# A Four-Helix Minibinder on a DUF3850 Domain

Target, a DUF3850 domain-containing protein from *Arundinibacter roseus* (possibly one domain of it): MLVDVLLPWIDEGNSGKLRGPIKRHALKTDKGYFDRVWAGQKNFELRKNDRAFQVGDTLLLREYDPENSSYSGREILAGVDFIFSSLPGLQDGYCIMKIFIEKQYKVTPVEIEGRLTN

Starting binder, a 68-residue minibinder: MTKEEKNFLIDILINIKKNGGKDLEEFKKVFLSKKNSKEIRKYSKEIFKEVKKPDGVEKLVKIIKSMP

Predicted starting complex, target first:
Amino acid sequence: MLVDVLLPWIDEGNSGKLRGPIKRHALKTDKGYFDRVWAGQKNFELRKNDRAFQVGDTLLLREYDPENSSYSGREILAGVDFIFSSLPGLQDGYCIMKIFIEKQYKVTPVEIEGRLTN
Amino acid sequence: MTKEEKNFLIDILINIKKNGGKDLEEFKKVFLSKKNSKEIRKYSKEIFKEVKKPDGVEKLVKIIKSMP
Repeated sequence: MLVDVLLPWIDEGNSGKLRGPIKRHALKTDKGYFDRVWAGQKNFELRKNDRAFQVGDTLLLREYDPENSSYSGREILAGVDFIFSSLPGLQDGYCIMKIFIEKQYKVTPVEIEGRLTN
Repeated sequence: MTKEEKNFLIDILINIKKNGGKDLEEFKKVFLSKKNSKEIRKYSKEIFKEVKKPDGVEKLVKIIKSMP
């Protein structure tokens, strides 16, 4: 029974193969999810694949507080190790990316303002 | 399915169990969407239910590791 439940999820291989030049994607990341990645408690990103994410890309996760419509300045540069883009249930353009932290840091208030005004 | 694909799927299931509130709801929004077929939603519900059981993730992991 559990094997039958998993078969649709595991049917045919996912291809996370490269399709073009490696890119960096800046992503607004709600603080609840961001904090768990920062703390090493979450190693994935579940998102609409509206940017053609691929293995080898870098994600610049920017911690965002939706209540205050503001960035804290905390950022994570995360490498994309793996992508599920064709699991059953991801048919509406979503993907699950496995990420690993390359760097994590906090930018100053001046740096945050500079990114927003340019 | 490659060994890396299996390992990542296993990691996802472990994270859903550990941090089930937000992670589980995040996955439910996508996998239980009415845009998916009834069959996919049924299977997804069974997986999410199994993950919440004390030994559910271990059972799922063993199955995943045994698959080609």

No laboratory measurement stands behind this account: the structures and the binding outcomes are all computed.

The target's site combines three surfaces. Strand residues F44, L46, F82, F84, Y94 and I96 form a greasy, largely aromatic face, with K98 beside it. Helix residues L2, V3, V5, L6 and L7 add an aliphatic patch. Around them run polar loops, I10 to S15, Q41 to N43 and L87 to D92, while the helix residues Y33 and R36 lie near the second loop.

In the starting model, the binder's helices 1 and 2 covered the strands, with F8 and F27 prominent. Helix 3 met P88 and V5, and helix 4 lay against L2, V3 and L6. Each step below tested a substitution on the current lead, the best design so far.

## Step 1: E26Q

E26, in the binder's helix 2, rested against the target's Y33 and L46 and formed a salt bridge with K42. E26Q exchanged its acid for a neutral amide of similar size. Bearing the E26Q substitution, the binder was predicted to bind the target more strongly, and it became the current lead. Q26 kept both packing contacts and gave up the salt bridge for a side-chain hydrogen bond to the backbone of L46. Binder D23 now paired with K42. An amide can hydrogen-bond without a charged partner, which probably suited this spot.

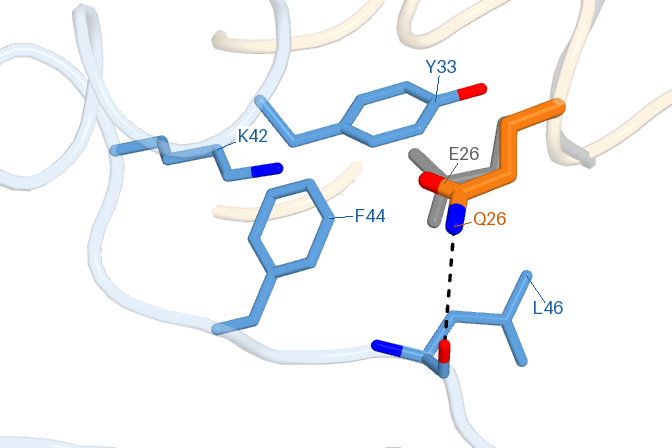
E26Q in close-up, with the old side chain gray, the new one orange, and target residues Y33, K42, F44 and L46 blue. The close-ups each come from a single predicted structure, whose polar contacts are dashed; the discussion ignores those that don't recur across predictions.

## Step 2: F27V

F27, also in helix 2, lay against F44, L46 and I96 on the target's strands. F27V replaced the aromatic ring with a small branched side chain. Computed against the current lead, F27V came out negative for binding, and the lead was unchanged. The model gave no reliable position for V27. Valine is smaller and has no ring, so it probably covered less of this greasy surface.

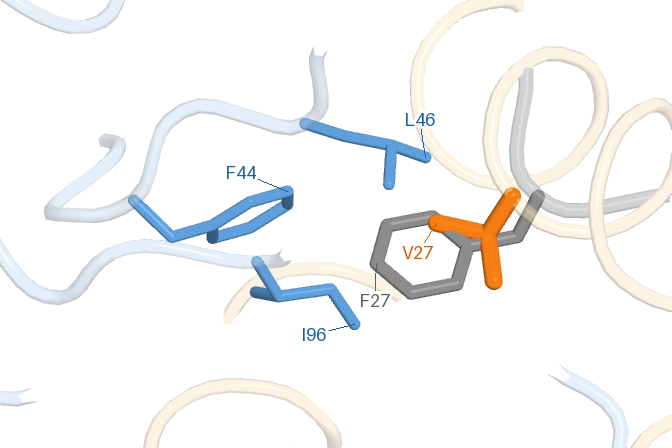
F27V beside target residues F44, L46 and I96.

## Step 3: E50K

E50, in helix 3, touched the target's L2 at the edge of the interface. E50K reversed its charge. The mutant was classed, by prediction, as affinity-neutral, and it was not carried forward. K50 held no lasting contact with the target. Elsewhere, binder F8 gained F82 and Y43 lost V5. L2 is aliphatic and offers no charge to pair with, which may be why the sign at position 50 mattered little.

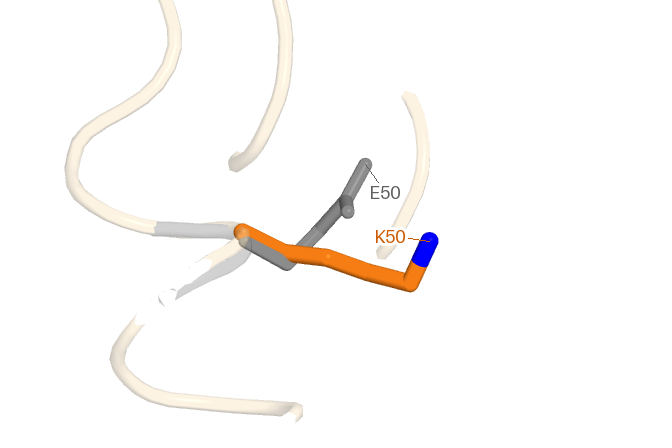
E50K, with the old binder laid onto the new pose; no target residue is close enough to be drawn.

## Step 4: Q26Y

Position 26 was tested again, now from glutamine, which rested on Y33 and L46 and hydrogen-bonded to the backbone of L46. Q26Y brought in a large aromatic ring. Predicted binding to the target after Q26Y was, tentatively, much reduced, and the lead kept Q26. The new side chain could not be placed with confidence. Tyrosine is much bulkier than either glutamate or glutamine and may simply not have fitted.

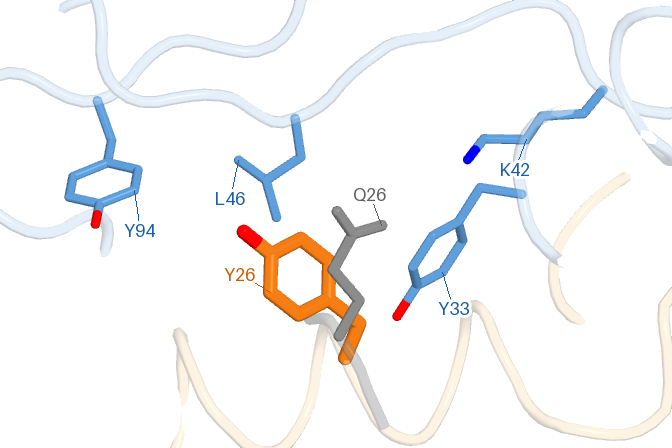
Q26Y beside target residues Y33, K42, L46 and Y94.

## Step 5: L60F

L60, in helix 4, sat against the target's L6. L60F kept the position nonpolar but made it larger and aromatic. The L60F variant showed reduced predicted binding to the target, so L60 stayed. F60 had no dependable pose. The added bulk was perhaps hard to accommodate on this aliphatic patch.

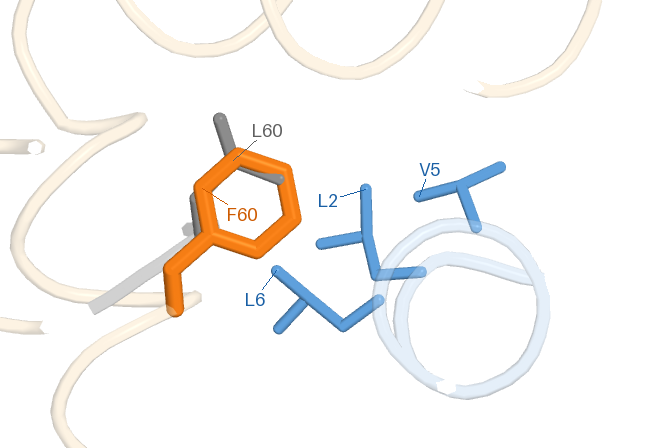
L60F beside target residues L2, V5 and L6.

## Step 6: D11I

D11, in helix 1, only grazed the target's N43. D11I replaced a charged side chain with a branched hydrocarbon. Here is the call for D11I: predicted binding was down, and by a wide margin. The lead did not change. I11 could not be positioned reliably. The loss of the negative charge beside a polar loop is a plausible cause, though so light a contact does not explain the size of the drop.

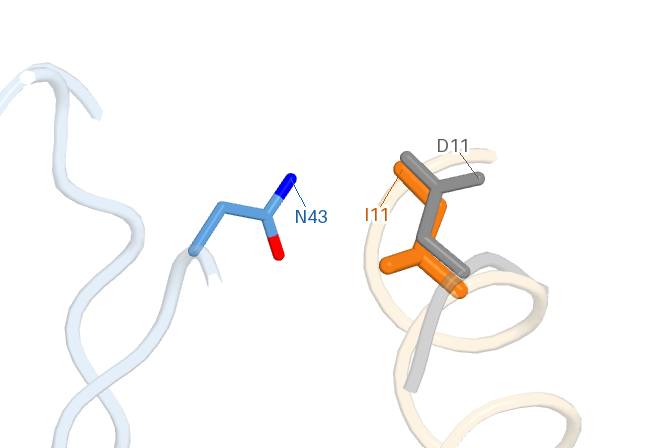
D11I beside target residue N43.

## Step 7: I64V

I64, in helix 4, packed against L6 and I10 of the target. I64V trimmed it slightly while keeping it branched and nonpolar. Bearing the I64V substitution, the binder was predicted to bind the target less strongly, and I64 was retained. The pose of V64 was uncertain. Valine's smaller surface probably filled the space by L6 and I10 less well.

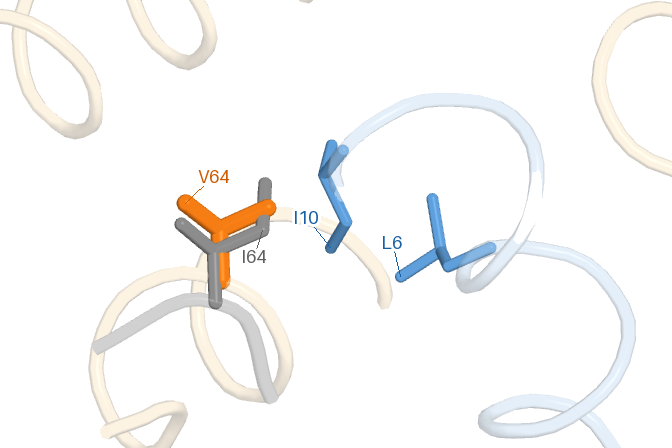
I64V beside target residues L6 and I10.

## Step 8: I40N

I40, in helix 3, leaned on the target's P88. I40N exchanged this hydrocarbon for a polar amide. Computed against the current lead, I40N was strongly positive for binding and became the new lead. N40 packed on G89, and its side chain hydrogen-bonded to the backbone of G89 and L90. Binder S44 also bonded to the backbone of G89, and N36 reached Q91. M1, E4 and F31 each lost a contact. The likely reason is that an amide can satisfy exposed backbone groups in this loop, as isoleucine cannot.

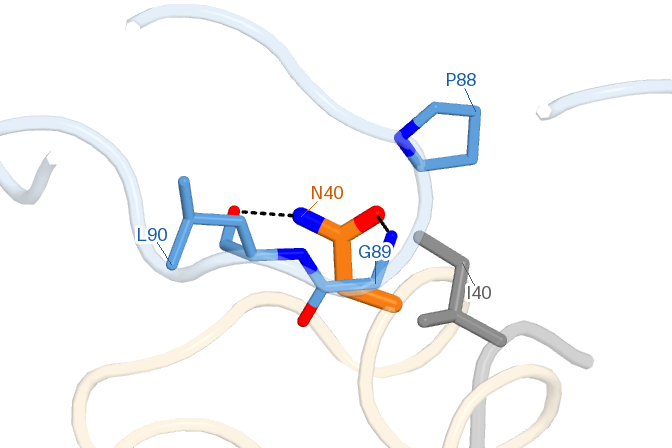
I40N beside target residues P88, G89 and L90.

## Step 9: S33I

S33, in a binder loop, just brushed the target's Q91. S33I made it large and nonpolar. By prediction, the mutant was classed as strongly affinity-reducing, and the lead kept S33. I33 did pack on Q91, but N36 lost its contact with that residue and N40 its hydrogen bond to the backbone of G89. A bulky hydrocarbon is a poor match for a polar glutamine, which may have outweighed the extra contact.

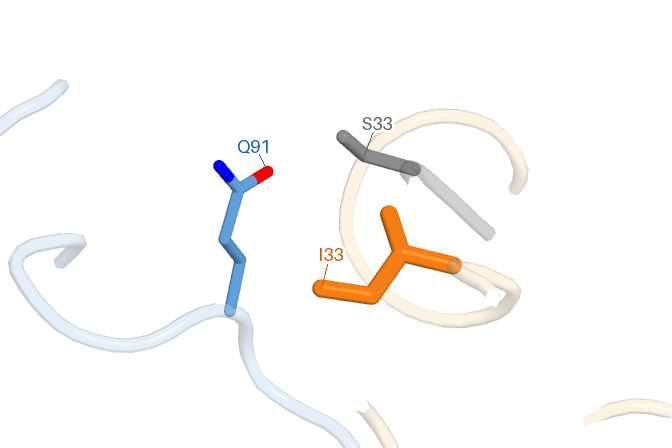
S33I beside target residue Q91.

## Step 10: L13E

L13, in helix 1, had no lasting contact with the target. L13E put a negative charge in place of its nonpolar side chain. Predicted binding after L13E was, tentatively, reduced, and the lead stood. E13 made no steady contact either. N15 gained a side-chain hydrogen bond to the backbone of Q41, while N40 lost its bond to G89. These contacts do not explain the result; a charge may have disturbed the binder's own packing.

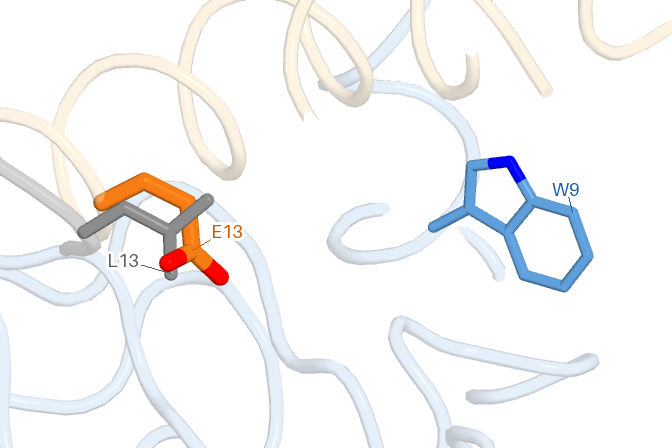
L13E, with target residue W9 drawn.

## Step 11: N19L

N19, in helix 1, rested on the target's R36. N19L swapped its amide for a hydrocarbon of similar size. The N19L variant showed much reduced predicted binding to the target, and it was set aside. L19 scarcely met R36. Binder I12 lost F44 and K22 lost G32, although L60 gained L2 and M67 gained L7. Leucine cannot offer a charged arginine any polar interaction, a probable part of the cost.

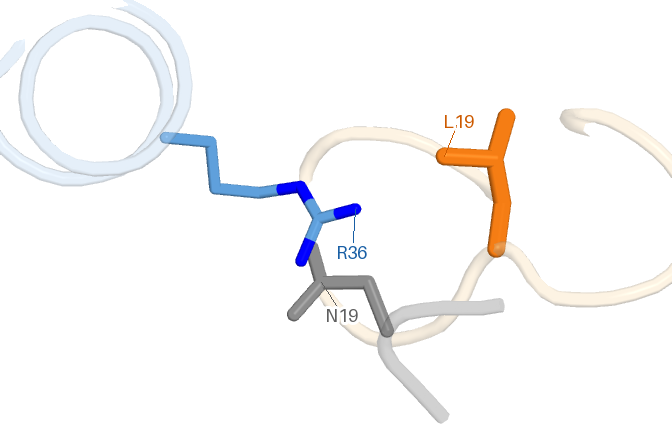
N19L beside target residue R36, with the old binder laid onto the new pose.

## Step 12: E5Q

E5, in helix 1, lay across the target's F82 and F84. E5Q removed its charge with little change in size. Here is the call for E5Q: predicted binding was flat, and the lead kept E5. Q5 held both phenylalanines, though N40 lost its hydrogen bond to the backbone of G89. The acid had no charged partner here, so neutralizing it probably cost little.

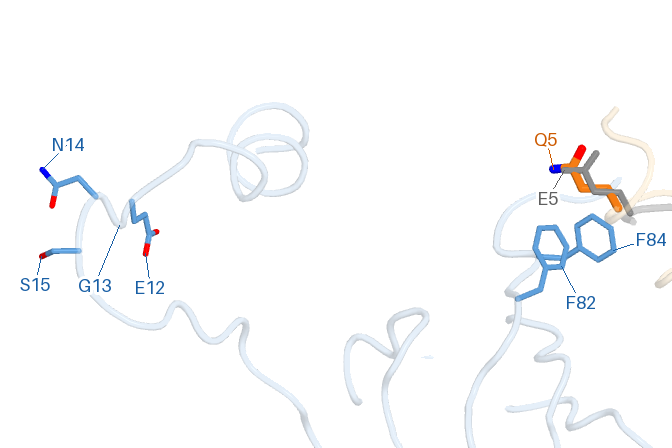
E5Q beside target residues E12, G13, N14, S15, F82 and F84.

## Step 13: N15S

N15, in helix 1, lightly touched R36, Q41 and F44 of the target. N15S shortened it and removed the amide. Bearing the N15S substitution, the binder was predicted to bind the target less strongly, so N15 remained. S15 packed on F44, and D11 gained a hydrogen bond to N43. Serine is polar but short, and it probably could not serve the neighboring polar groups as asparagine did.

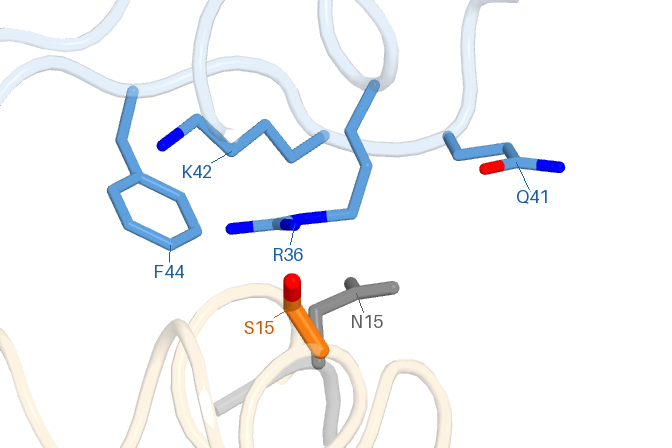
N15S beside target residues R36, Q41, K42 and F44.

## Step 14: D11T

D11 still only skimmed the target's N43. D11T kept a polar group but removed the charge. Computed against the current lead, D11T was negative for binding, and D11 was kept. T11 touched N43 just as lightly, while I12 lost F44. Like isoleucine before it, threonine lacks the negative charge, which may be what this position needs.

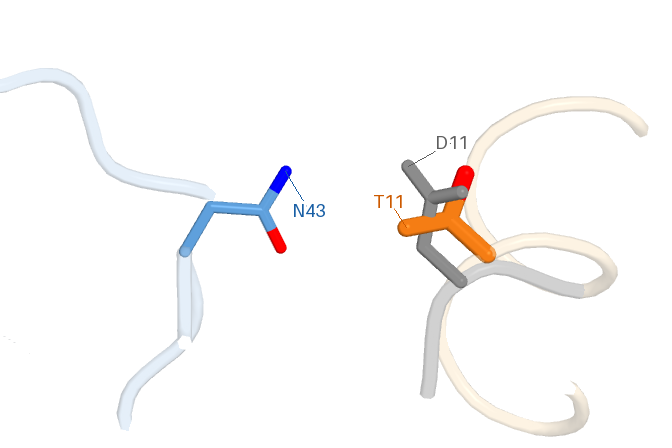
D11T beside target residue N43.

## Step 15: F8A

F8, in helix 1, spread over F44, F82, F84, I96, M97 and K98 of the target. F8A cut the ring back to a methyl group. The mutant was classed, by prediction, as affinity-enhancing, and it became the current lead. A8 still touched F82, F84 and K98. E4 gained F82, I12 gained K98, and the backbone of D11 hydrogen-bonded to N43. In exchange, D23 lost its salt bridge with K42. The smaller side chain may have relieved crowding and let its neighbors engage.

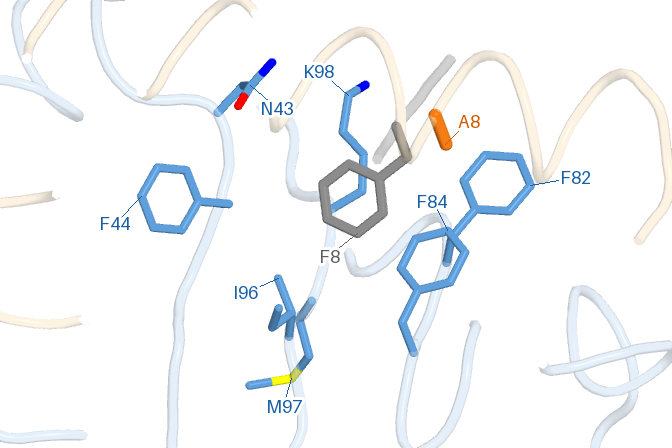
F8A beside target residues N43, F44, F82, F84, I96, M97 and K98.

## Step 16: K22I

K22, in helix 2, barely reached the target's R36. K22I replaced its positive charge with a branched hydrocarbon. Predicted binding after K22I was, tentatively, unchanged, and the lead kept K22. I22 packed on G32, Y33 and R36, and E5 gained N14. The added nonpolar contact was perhaps offset by placing a hydrocarbon beside a charged arginine.

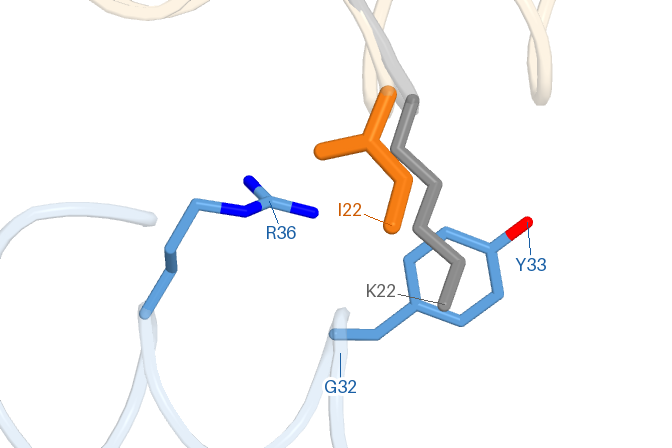
K22I beside target residues G32, Y33 and R36.

## Step 17: E5Q

E5Q was tested again, now with A8 nearby. In this lead, E5 packed on S15 and F82, and its side chain hydrogen-bonded to the backbone of S15. The E5Q variant showed unchanged predicted binding to the target, and E5 stayed. Q5 kept only F82. The lost hydrogen bond was apparently worth little, in keeping with the earlier tolerance here.

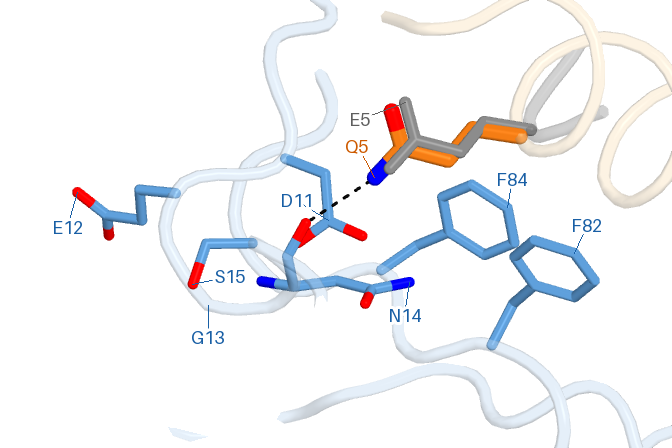
E5Q beside target residues D11, E12, G13, N14, S15, F82 and F84.

## The final design

The best design was the lead from step 15, carrying E26Q, I40N and F8A. It was predicted to bind far more strongly than the starting binder.

Final binder: MTKEEKNALIDILINIKKNGGKDLEQFKKVFLSKKNSKENRKYSKEIFKEVKKPDGVEKLVKIIKSMP

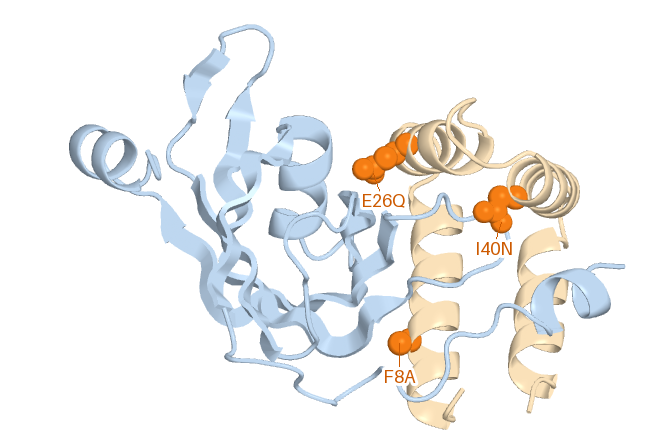
The whole final complex, with the target pale blue, the binder pale orange, and the side chains that differ from the start shown as orange spheres.

## What this target wants from a binder

The predictions favor a binder that covers the greasy strands without crowding them. Position 27 favors a large aromatic side chain against F44, L46 and I96, whereas position 8, over F82 and F84, did better with a small one. Nonpolar surface helps, but more of it is not always better.

Around that core, the predictions favor polar side chains matched to the loops. Asparagine at position 40 suits the exposed backbone of G89 and L90, and asparagines at 15 and 19 suit the region of Q41, N43 and R36. Position 26 favors a neutral amide over an acid, and a bulky ring there is best avoided. Position 11 favors aspartate: both uncharged replacements were predicted to weaken binding, for reasons its contacts only partly show. Position 33, beside Q91, is better left as serine than made large and greasy.

On the aliphatic patch of L2 and L6, leucine at 60 and isoleucine at 64 were each preferred to the one alternative tried. Position 13 is better nonpolar than acidic, though its contacts do not say why. Positions 5, 22 and 50 tolerated their substitutions, so they offer room for other design needs.